User: The target is a MarR family transcriptional regulator from Bifidobacterium.
Target sequence: MTDLRRSEDVERDVRIMQKYMAFQSEFAKKMSARRNDTGGGNPSLFSLSSRGQGRIVSLLRERGSMSQRELAQELHVQPQSTSEMVHKLERKGLIQRTRSDYDARVFVVRLTDAGAELAEGMLRTKPMLLNVLTDEEKLQFEHVLDKLLDAIETGGVID
Starting binder sequence: SSLDKIILFFLSSFFANFISSFGDDDDDDIDEIRRIFSKLISFLKDEGFLDGFDDDEISAFKNAL

In silico complex, binder last:
Amino acid sequence: MTDLRRSEDVERDVRIMQKYMAFQSEFAKKMSARRNDTGGGNPSLFSLSSRGQGRIVSLLRERGSMSQRELAQELHVQPQSTSEMVHKLERKGLIQRTRSDYDARVFVVRLTDAGAELAEGMLRTKPMLLNVLTDEEKLQFEHVLDKLLDAIETGGVID
Amino acid sequence: SSLDKIILFFLSSFFANFISSFGDDDDDDIDEIRRIFSKLISFLKDEGFLDGFDDDEISAFKNAL
Repeated sequence: MTDLRRSEDVERDVRIMQKYMAFQSEFAKKMSARRNDTGGGNPSLFSLSSRGQGRIVSLLRERGSMSQRELAQELHVQPQSTSEMVHKLERKGLIQRTRSDYDARVFVVRLTDAGAELAEGMLRTKPMLLNVLTDEEKLQFEHVLDKLLDAIETGGVID
Repeated sequence: SSLDKIILFFLSSFFANFISSFGDDDDDDIDEIRRIFSKLISFLKDEGFLDGFDDDEISAFKNAL
């Protein structure tokens, strides 16, 4: 029985998974920058870096709503690639487009009820995978994620 | 150790999913991603992680990508 888990343990696991997701986002950012630096015209790697429905859905869960420009910036991809992914998620019924409350000329995207349920399920499922680690091992894993993030941001691993 | 296994699981799953998103014409991009995976593994070994895996085991993970 695993139902004796404290809420502080859940918050730690969520923090660790948030760092893993930050690693994914920063990796995509750095790969996008390499393609731009080499003058590549085909953004196929950049558009694929935004294929993670979990990443878009997690951002919208955290932020509530975002313009497609804001999404492209956070995902480090071109606006056309973001538009394609938004269309895909919209057809799946996971996000919806609405006009901004602040400026009706601006469209924003937000989660549908189905998208919010997906986001919540993903958050619960991923922390449960860490249950095989002791508390000390979880802290060490968090430290590893910090080192990986630093390595791809500053350490030259990607170059 | 369970820590080393979890580290390899998350990294391998991330890179495998990232690579599986490419089309048939993206072999150069896929090779670059595999190279970065290898560099991250080497970096982690230098930091004192993954010592529970020998070179043959690590190579098996690299080759599975």
Every structure and binding effect discussed here is a computed prediction; plausible as it may be, none has been measured.
The starting design is the first template, the best design so far. In step 1 the mutation is I36P, in the middle of the binder's helix 2, where I36 touches the target's F27, M31 and I158. What happens?

Model: The variant is predicted to bind far more weakly, so the template is unchanged. The model finds no dependable placement for it, which leaves no new contacts to read. Proline generally disrupts the middle of a helix, and that is the likely reason.

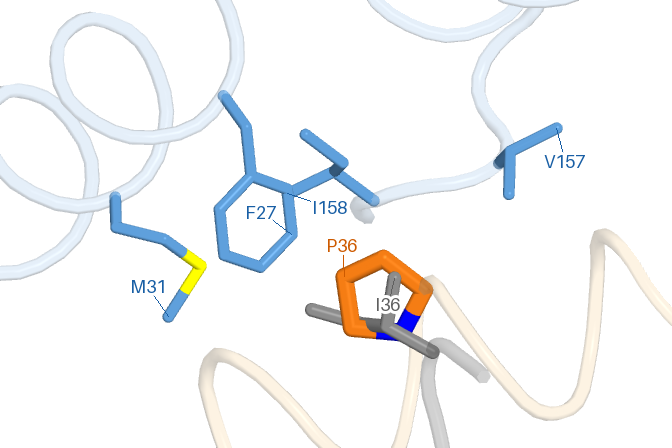
I36P, with the old side chain in gray, the new one in orange and the target's F27, M31, V157 and I158 in blue. Only one of the repeated predictions is pictured each time, with dashes for its possible hydrogen bonds; the text counts only contacts that most of the models share.

User: Step 2 combines three helix 2 mutations: E32W, I36M and K39V. E32 forms a salt bridge with the target's R34, I36 has the contacts just described, and K39 lies against V157. Does the trio help?

Model: Affinity is expected to stay about the same, and the template stays as it is. W32 gives up the salt bridge but reaches the target's F27, K30, M31 and R34. M36 keeps F27 and I158 without M31, and V39 still meets V157. Nearby, the binder's D29 picks up a salt bridge with R34, while L40 loses V157. The new nonpolar contact may offset the lost charge pair, though the three effects can't be separated.

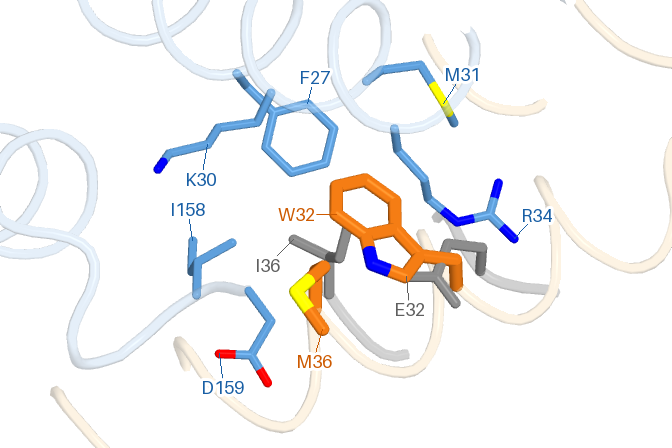
E32W and I36M, with the target's F27, K30, M31, R34, I158 and D159.

User: Step 3 is a single mutation, I36A. It trims the same isoleucine, with its contacts to F27, M31 and I158, down to a methyl group. What is the effect?

Model: This one is predicted to bind more tightly, and A36 joins the template. The alanine still touches the target's F27 and I158 but no longer M31, and the binder's L40 moves from V157 to I158. No contact count explains the gain; a smaller side chain that still suits a helix may simply relieve crowding.

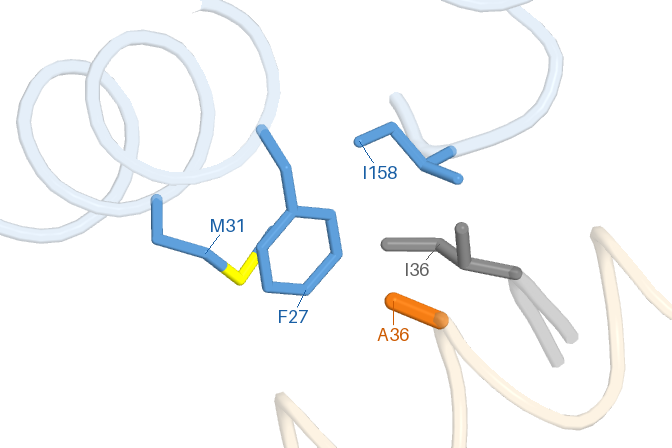
I36A, with the target's F27, M31 and I158.

User: Step 4 is D26E, in the loop between the binder's helices. D26 has no steady contact with the target. Does a longer acid matter there?

Model: Hardly: predicted binding is about level with the template, which is kept. E26 only grazes the target's N42. Elsewhere, L40 gains I152 and F9 loses L129. The charge is the same and has no clear partner before or after, which fits the flat result.

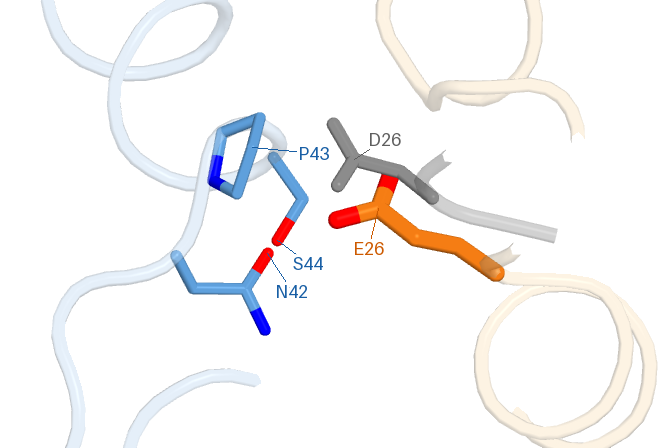
D26E, with the target's N42, P43 and S44.

User: Step 5 makes four mutations: I6V, F10M and F14V in helix 1, and F49Y in the loop after helix 2. I6 touches the target's L133. F10 lies against Y20, L129 and F141, and its backbone hydrogen-bonds to Y20. F14 covers F23, Q24 and F27, and F49 meets V144 and K147. How does the set fare?

Model: Together they are expected to enhance affinity, and all four enter the template. V6 now reaches L129 and F141 as well as L133. M10 adds F23 to its earlier side-chain neighbors but loses the backbone bond. V14 gains Y20 and gives up F27, while Y49 keeps both its contacts. Beyond the mutated sites, S21 meets the target's Q53, F22's backbone hydrogen-bonds to K92, and F37 touches F27. Slimmer nonpolar side chains may settle better among the target's aromatics, but no single mutation can take the credit.

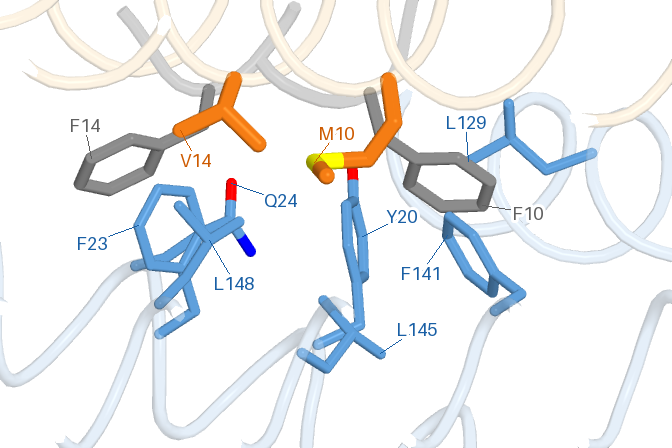
F10M and F14V, with the target's Y20, F23, Q24, L129, F141, L145 and L148.

User: Step 6 brings in three tryptophans: F22W in the loop, and E32W and L44W in helix 2. In the template, F22's backbone bonds to K92, E32 forms a salt bridge with R35, and L44 sits against V144 and L148. Is the added aromatic surface useful?

Model: The triple variant is predicted to bind much more weakly, so the template stands. Its placement is too uncertain to give contacts. So much added bulk may be hard to accommodate, but which tryptophan does the harm is unknown; E32W cost little in step 2, in different company.

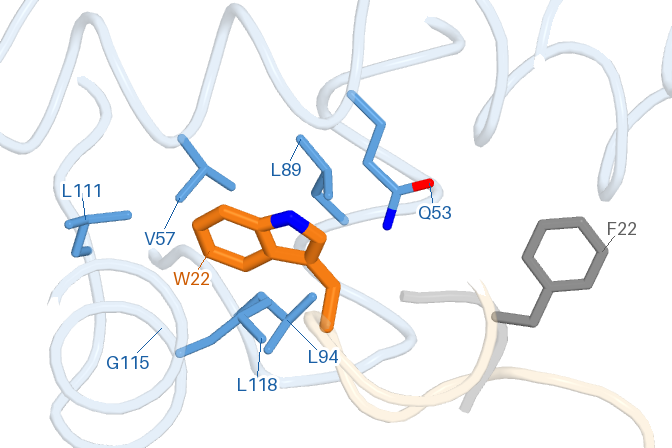
F22W, with the target's Q53, V57, L89, L94, L111, G115 and L118.

User: Step 7 is L3K, F37M and L44Q. L3, near the start of helix 1, touches the target's Q140 and F141. In helix 2, F37 touches F27, and L44 touches V144 and L148. What do these do?

Model: Affinity is expected to fall sharply, and none of the three is kept. Again the model offers no trustworthy pose. Two of the mutations put a charged or polar group where a leucine met largely nonpolar surface, a plausible cause, though the set doesn't isolate it.

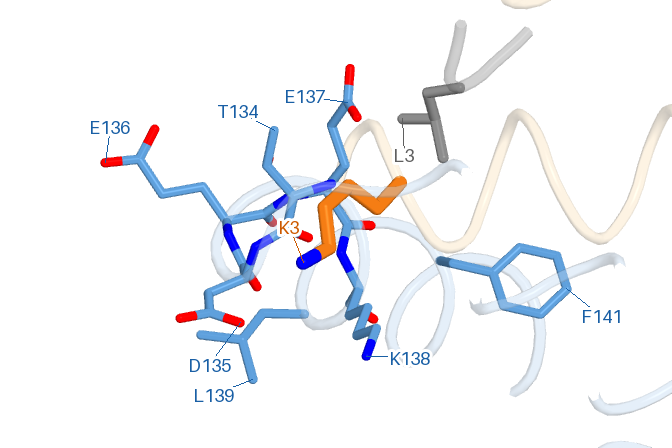
L3K, with the target's T134, D135, E136, E137, K138, L139 and F141.

User: Step 8 has four: M10Q, S21M, F22Y and D29E. M10 sits among the target's Y20, F23, L129 and F141. S21, at the end of helix 1, touches Q53, F22 bonds to K92 through its backbone, and D29 forms a salt bridge with R35. What is the verdict?

Model: Much weaker binding is predicted, and the template is retained. No pose is reliable enough to describe. The polar amide of Q10 would face a mostly nonpolar, aromatic patch, which makes it a reasonable suspect, but the other three changes remain possible contributors.

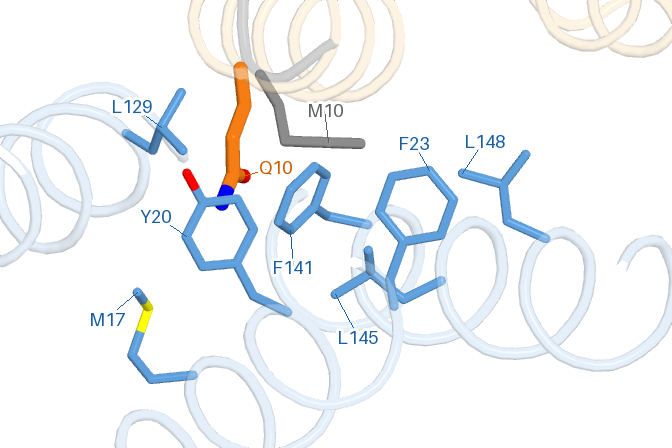
M10Q, with the target's M17, Y20, F23, L129, F141, L145 and L148.

User: Step 9 tries V6M, S21Q, F22L and L44F. V6 touches the target's L129, L133 and F141; S21, F22 and L44 have the contacts already given. Does this mix work better?

Model: No, it is predicted to bind far more weakly than the template, which carries on unchanged. Contacts can't be read here either, as the pose is unsettled. Three of the four side chains grow, so crowding is possible, but nothing shows where.

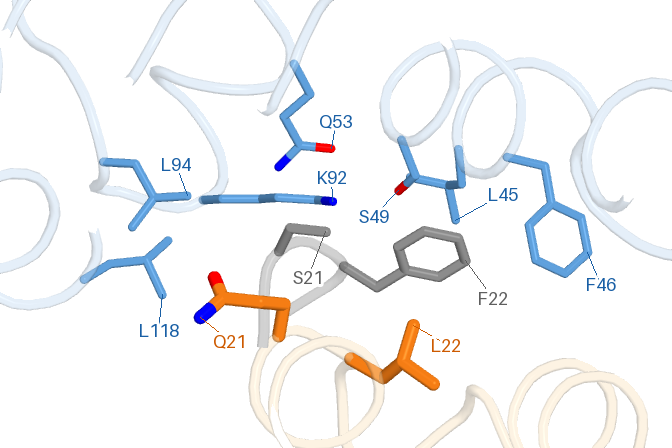
S21Q and F22L, with the target's L45, F46, S49, Q53, K92, L94 and L118.

User: Step 10 stays in helix 1 with M10L, L11Y and F18I. M10 touches Y20, F23, L129 and F141, L11 touches F23, and F18 touches F27, A28 and S49. What changes?

Model: A large loss of affinity is expected, and the template is kept. This time there is a pose, but it has shifted. L10 holds only the target's F141, Y11 has no steady contact, and I18 keeps only F27. V6 also loses L129, S21 loses Q53, and F22 loses its backbone bond to K92. Tyrosine's added size and hydroxyl may not suit the place L11 fills, though the mutations were tested only together.

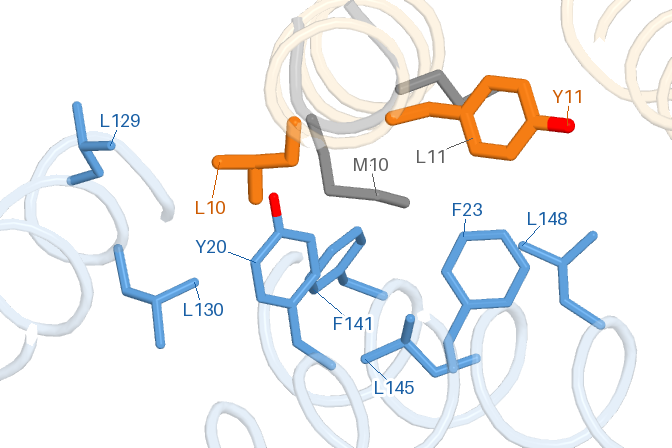
M10L and L11Y, with the target's Y20, F23, L129, L130, F141, L145 and L148.

User: Step 11 combines I7L, V14L, F18Y and F22V. I7 touches the target's F141 and V144, and V14 touches Y20, F23 and Q24. F18 has the contacts just listed, and F22 its backbone bond to K92. Do these milder swaps pay off?

Model: The variant is predicted to bind more weakly, and the template doesn't change. L7 keeps both contacts, L14 exchanges Y20 for F27, and Y18 exchanges S49 for M31, but V22 has no steady contact. The pose moves too: M10 trades L129 for L145, F43 gains L148, S21 loses Q53 and I33 loses F27. Losing the loop's hold on the target may contribute.

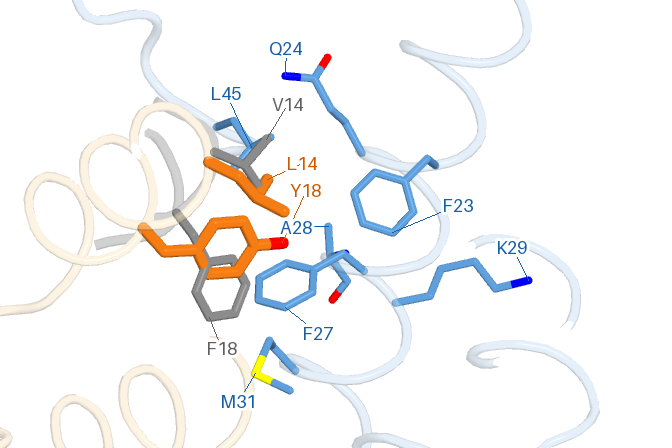
F18Y and V14L, with the target's F23, Q24, F27, A28, K29, M31 and L45.

User: Step 12 is S2N and A16R in helix 1, with L40M in helix 2. S2 only grazes the target's E137, A16 touches nothing steadily, and L40 lies against F23, F27, L148 and I158. What does this set do?

Model: It is expected to enhance affinity, so N2, R16 and M40 become part of the template. The side chain of N2 hydrogen-bonds to the backbone of the target's V132. R16 still has no steady contact. M40 keeps F23 and F27 and swaps L148 and I158 for I152 and V157. Around them, L3 gains E137, M10 again trades L129 for L145, V14 trades Y20 for F27, and S21 loses Q53. The new polar bond and methionine's flexible, nonpolar chain may both help, but their shares are unknown.

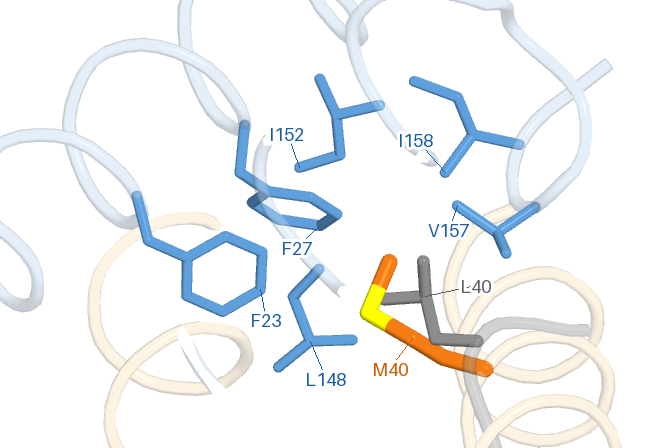
L40M, with the target's F23, F27, L148, I152, V157 and I158.

User: Step 13 is S21R, D29N, K39A and L44F. In the new template S21 touches the target's S50, D29 forms a salt bridge with R35, K39 meets V157 and D159, and L44 meets L148. How do they do?

Model: Binding is predicted to be much weaker, and all four are dropped. R21 merely brushes A28 and P43. N29 hydrogen-bonds to R35, without the salt bridge, and A39 has only a light touch on V157. F44 does reach both V144 and L148. The pose shifts, with F22 losing R35, E32 losing its packing against R34, and M40 exchanging F27 for I158. Swapping charged side chains for neutral ones probably weakens the rim, though the set doesn't prove it.

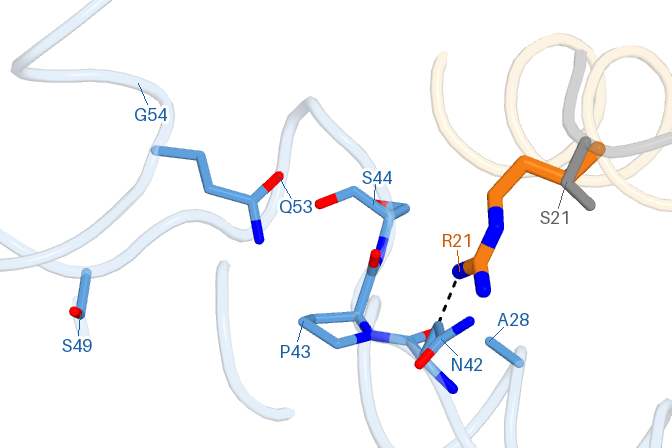
S21R, with the target's A28, N42, P43, S44, S49, Q53 and G54.

User: Step 14 is F15G in helix 1, with F22L and D26E in the loop. F15 touches the target's F27, F22 touches R35, and D26 only grazes R35. What follows?

Model: Weaker binding is predicted, so the template remains. G15 and L22 barely reach F27 and R35, and E26 reaches nothing steadily. L44 gains V144, but E32 loses its packing against R34 and K39 loses D159. Glycine both removes a side chain and tends to loosen a helix, a likely but unisolated cause.

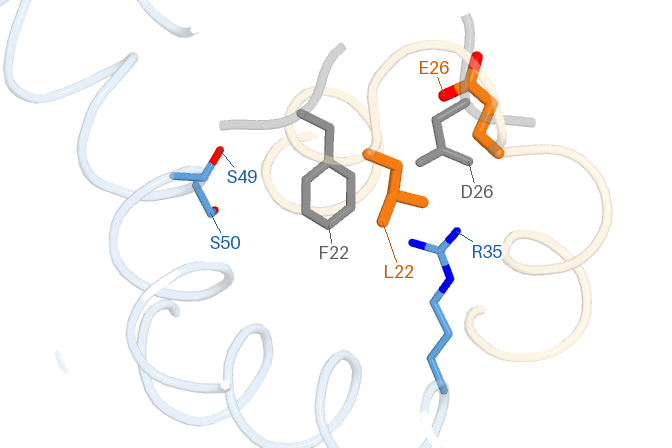
F22L and D26E, with the target's R35, S49 and S50.

User: Step 15 is F15I, F18W, S21G and E47Q. F15 touches F27, F18 touches F27, A28 and M31, S21 touches S50, and E47, late in helix 2, forms a salt bridge with the target's K147. Is this better tolerated?

Model: The prediction is a steep drop in affinity, and the template is kept. Yet I15 and W18 hold the same contacts as before, and Q47 hydrogen-bonds to K147 in place of the salt bridge. G21 touches nothing, F22 loses R35, K39 loses D159, and L44 gains V144. These changes don't account for so large a drop; glycine may loosen the end of helix 1.

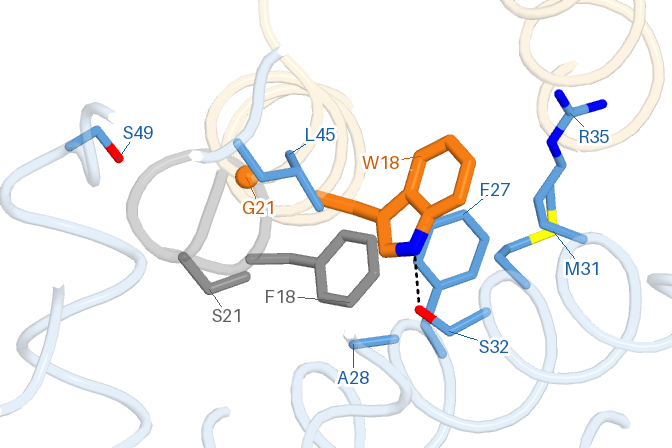
F18W and S21G, with the target's F27, A28, M31, S32, R35, L45 and S49.

User: Step 16 is F15T, F22V, D26E and E47K. The old contacts are F27 for F15, R35 for F22, a graze on R35 for D26, and the salt bridge to K147 for E47. What does the model say?

Model: Predicted affinity is roughly unchanged, and the template is not replaced. T15 just skims F27, V22 keeps R35, E26 has no steady contact, and K47 still lies against K147 despite the like charges. A36 gains F27, L44 gains V144, and K39 trades V157 for I158. Those small gains may balance the losses.

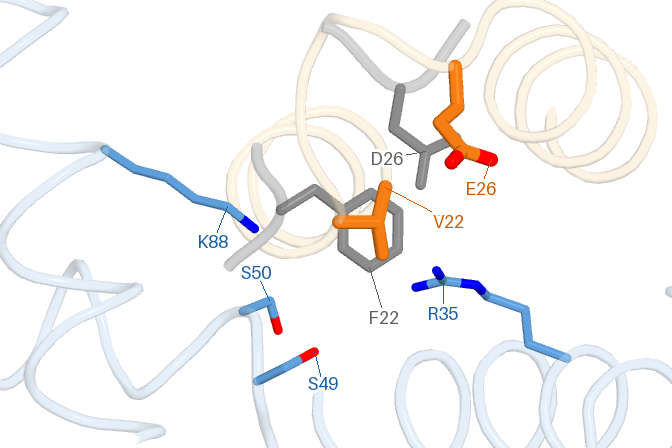
F22V and D26E, with the target's R35, S49, S50 and K88.

User: Step 17 is N17Q alone. N17, in helix 1, only skims the target's Q24. Does one more methylene matter?

Model: Apparently not: the variant is predicted to bind about as tightly as the template, which stays. Q17 skims Q24 just as lightly. Both side chains are neutral amides at the margin of the interface, so a flat result is unsurprising.

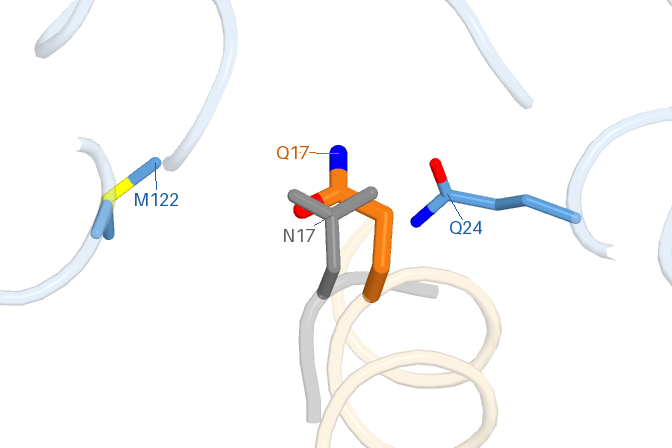
N17Q, with the target's Q24 and M122.

User: Step 18 is also a single mutation, F18N. F18 lies against the target's F27, A28 and M31. Can asparagine stand in?

Model: It is expected to reduce affinity, so F18 stays in the template. N18 still touches F27 and A28 but loses M31. F15 loses F27 and K39 loses D159, while I33 and A36 gain F27 and L44 gains V144. A small polar amide is probably a poor substitute for an aromatic ring on this nonpolar surface.

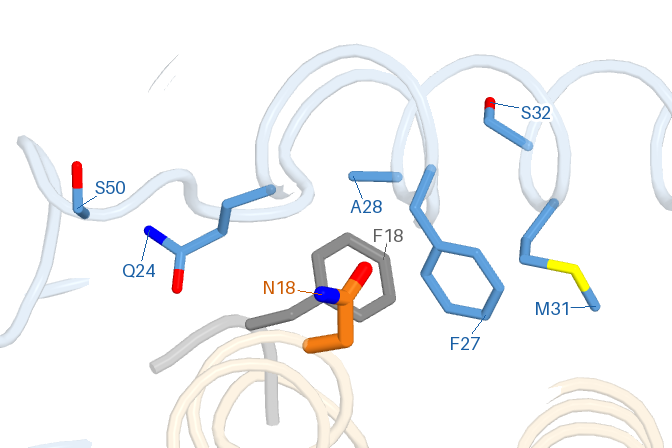
F18N, with the target's Q24, F27, A28, M31, S32 and S50.

User: Which design comes out best overall?

Model: The template left after step 12, which is predicted to bind far more tightly than the starting design. It carries S2N, I6V, F10M, F14V, A16R, I36A, L40M and F49Y.
Final binder sequence: SNLDKVILFMLSSVFRNFISSFGDDDDDDIDEIRRAFSKMISFLKDEGYLDGFDDDEISAFKNAL

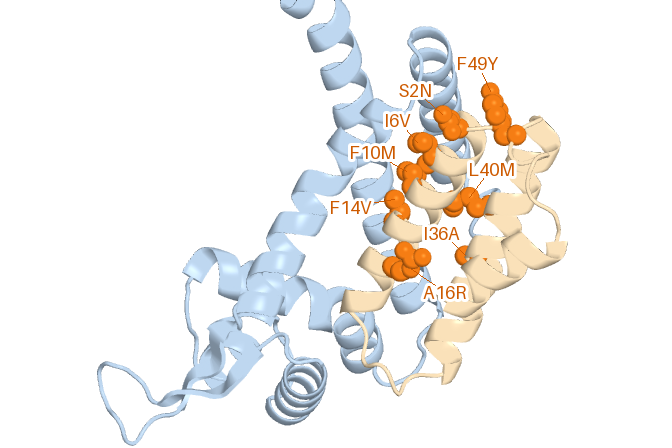
The whole final complex, with the target in pale blue, the binder in pale orange and the side chains that differ from the start as orange spheres.

User: So what does this target want from a binder?

Model: The predictions favor two helices that lay nonpolar side chains along the target's Y20, F23, F27, F141, V144 and L148. In helix 1, L3, V6, I7, M10, L11, V14 and F18 carry most of that contact. Position 18 favors phenylalanine: asparagine alone weakens predicted binding, and isoleucine, tyrosine and tryptophan appear only in sets that lose. Position 10 seems to want methionine, since glutamine and leucine also come only in losing sets.

In helix 2, position 36 favors something small that keeps the helix intact: alanine helps by itself, and proline is very damaging. M40 arrives with a winning set. L44 is best left alone, as every set that replaces it, whether with tryptophan, glutamine or phenylalanine, does far worse.

Around the edge, the target's R34, R35 and K147 invite acids such as E32, D29 and E47. Their worth is less certain, because E32W and E47K each sit in a set with no predicted cost. N2 offers a polar bond to the backbone of V132.

Positions 17 and 26 look permissive. What the predictions advise against is proline within a helix and, with less certainty, glycine in helix 1, polar groups on the nonpolar face, and several bulky replacements at once.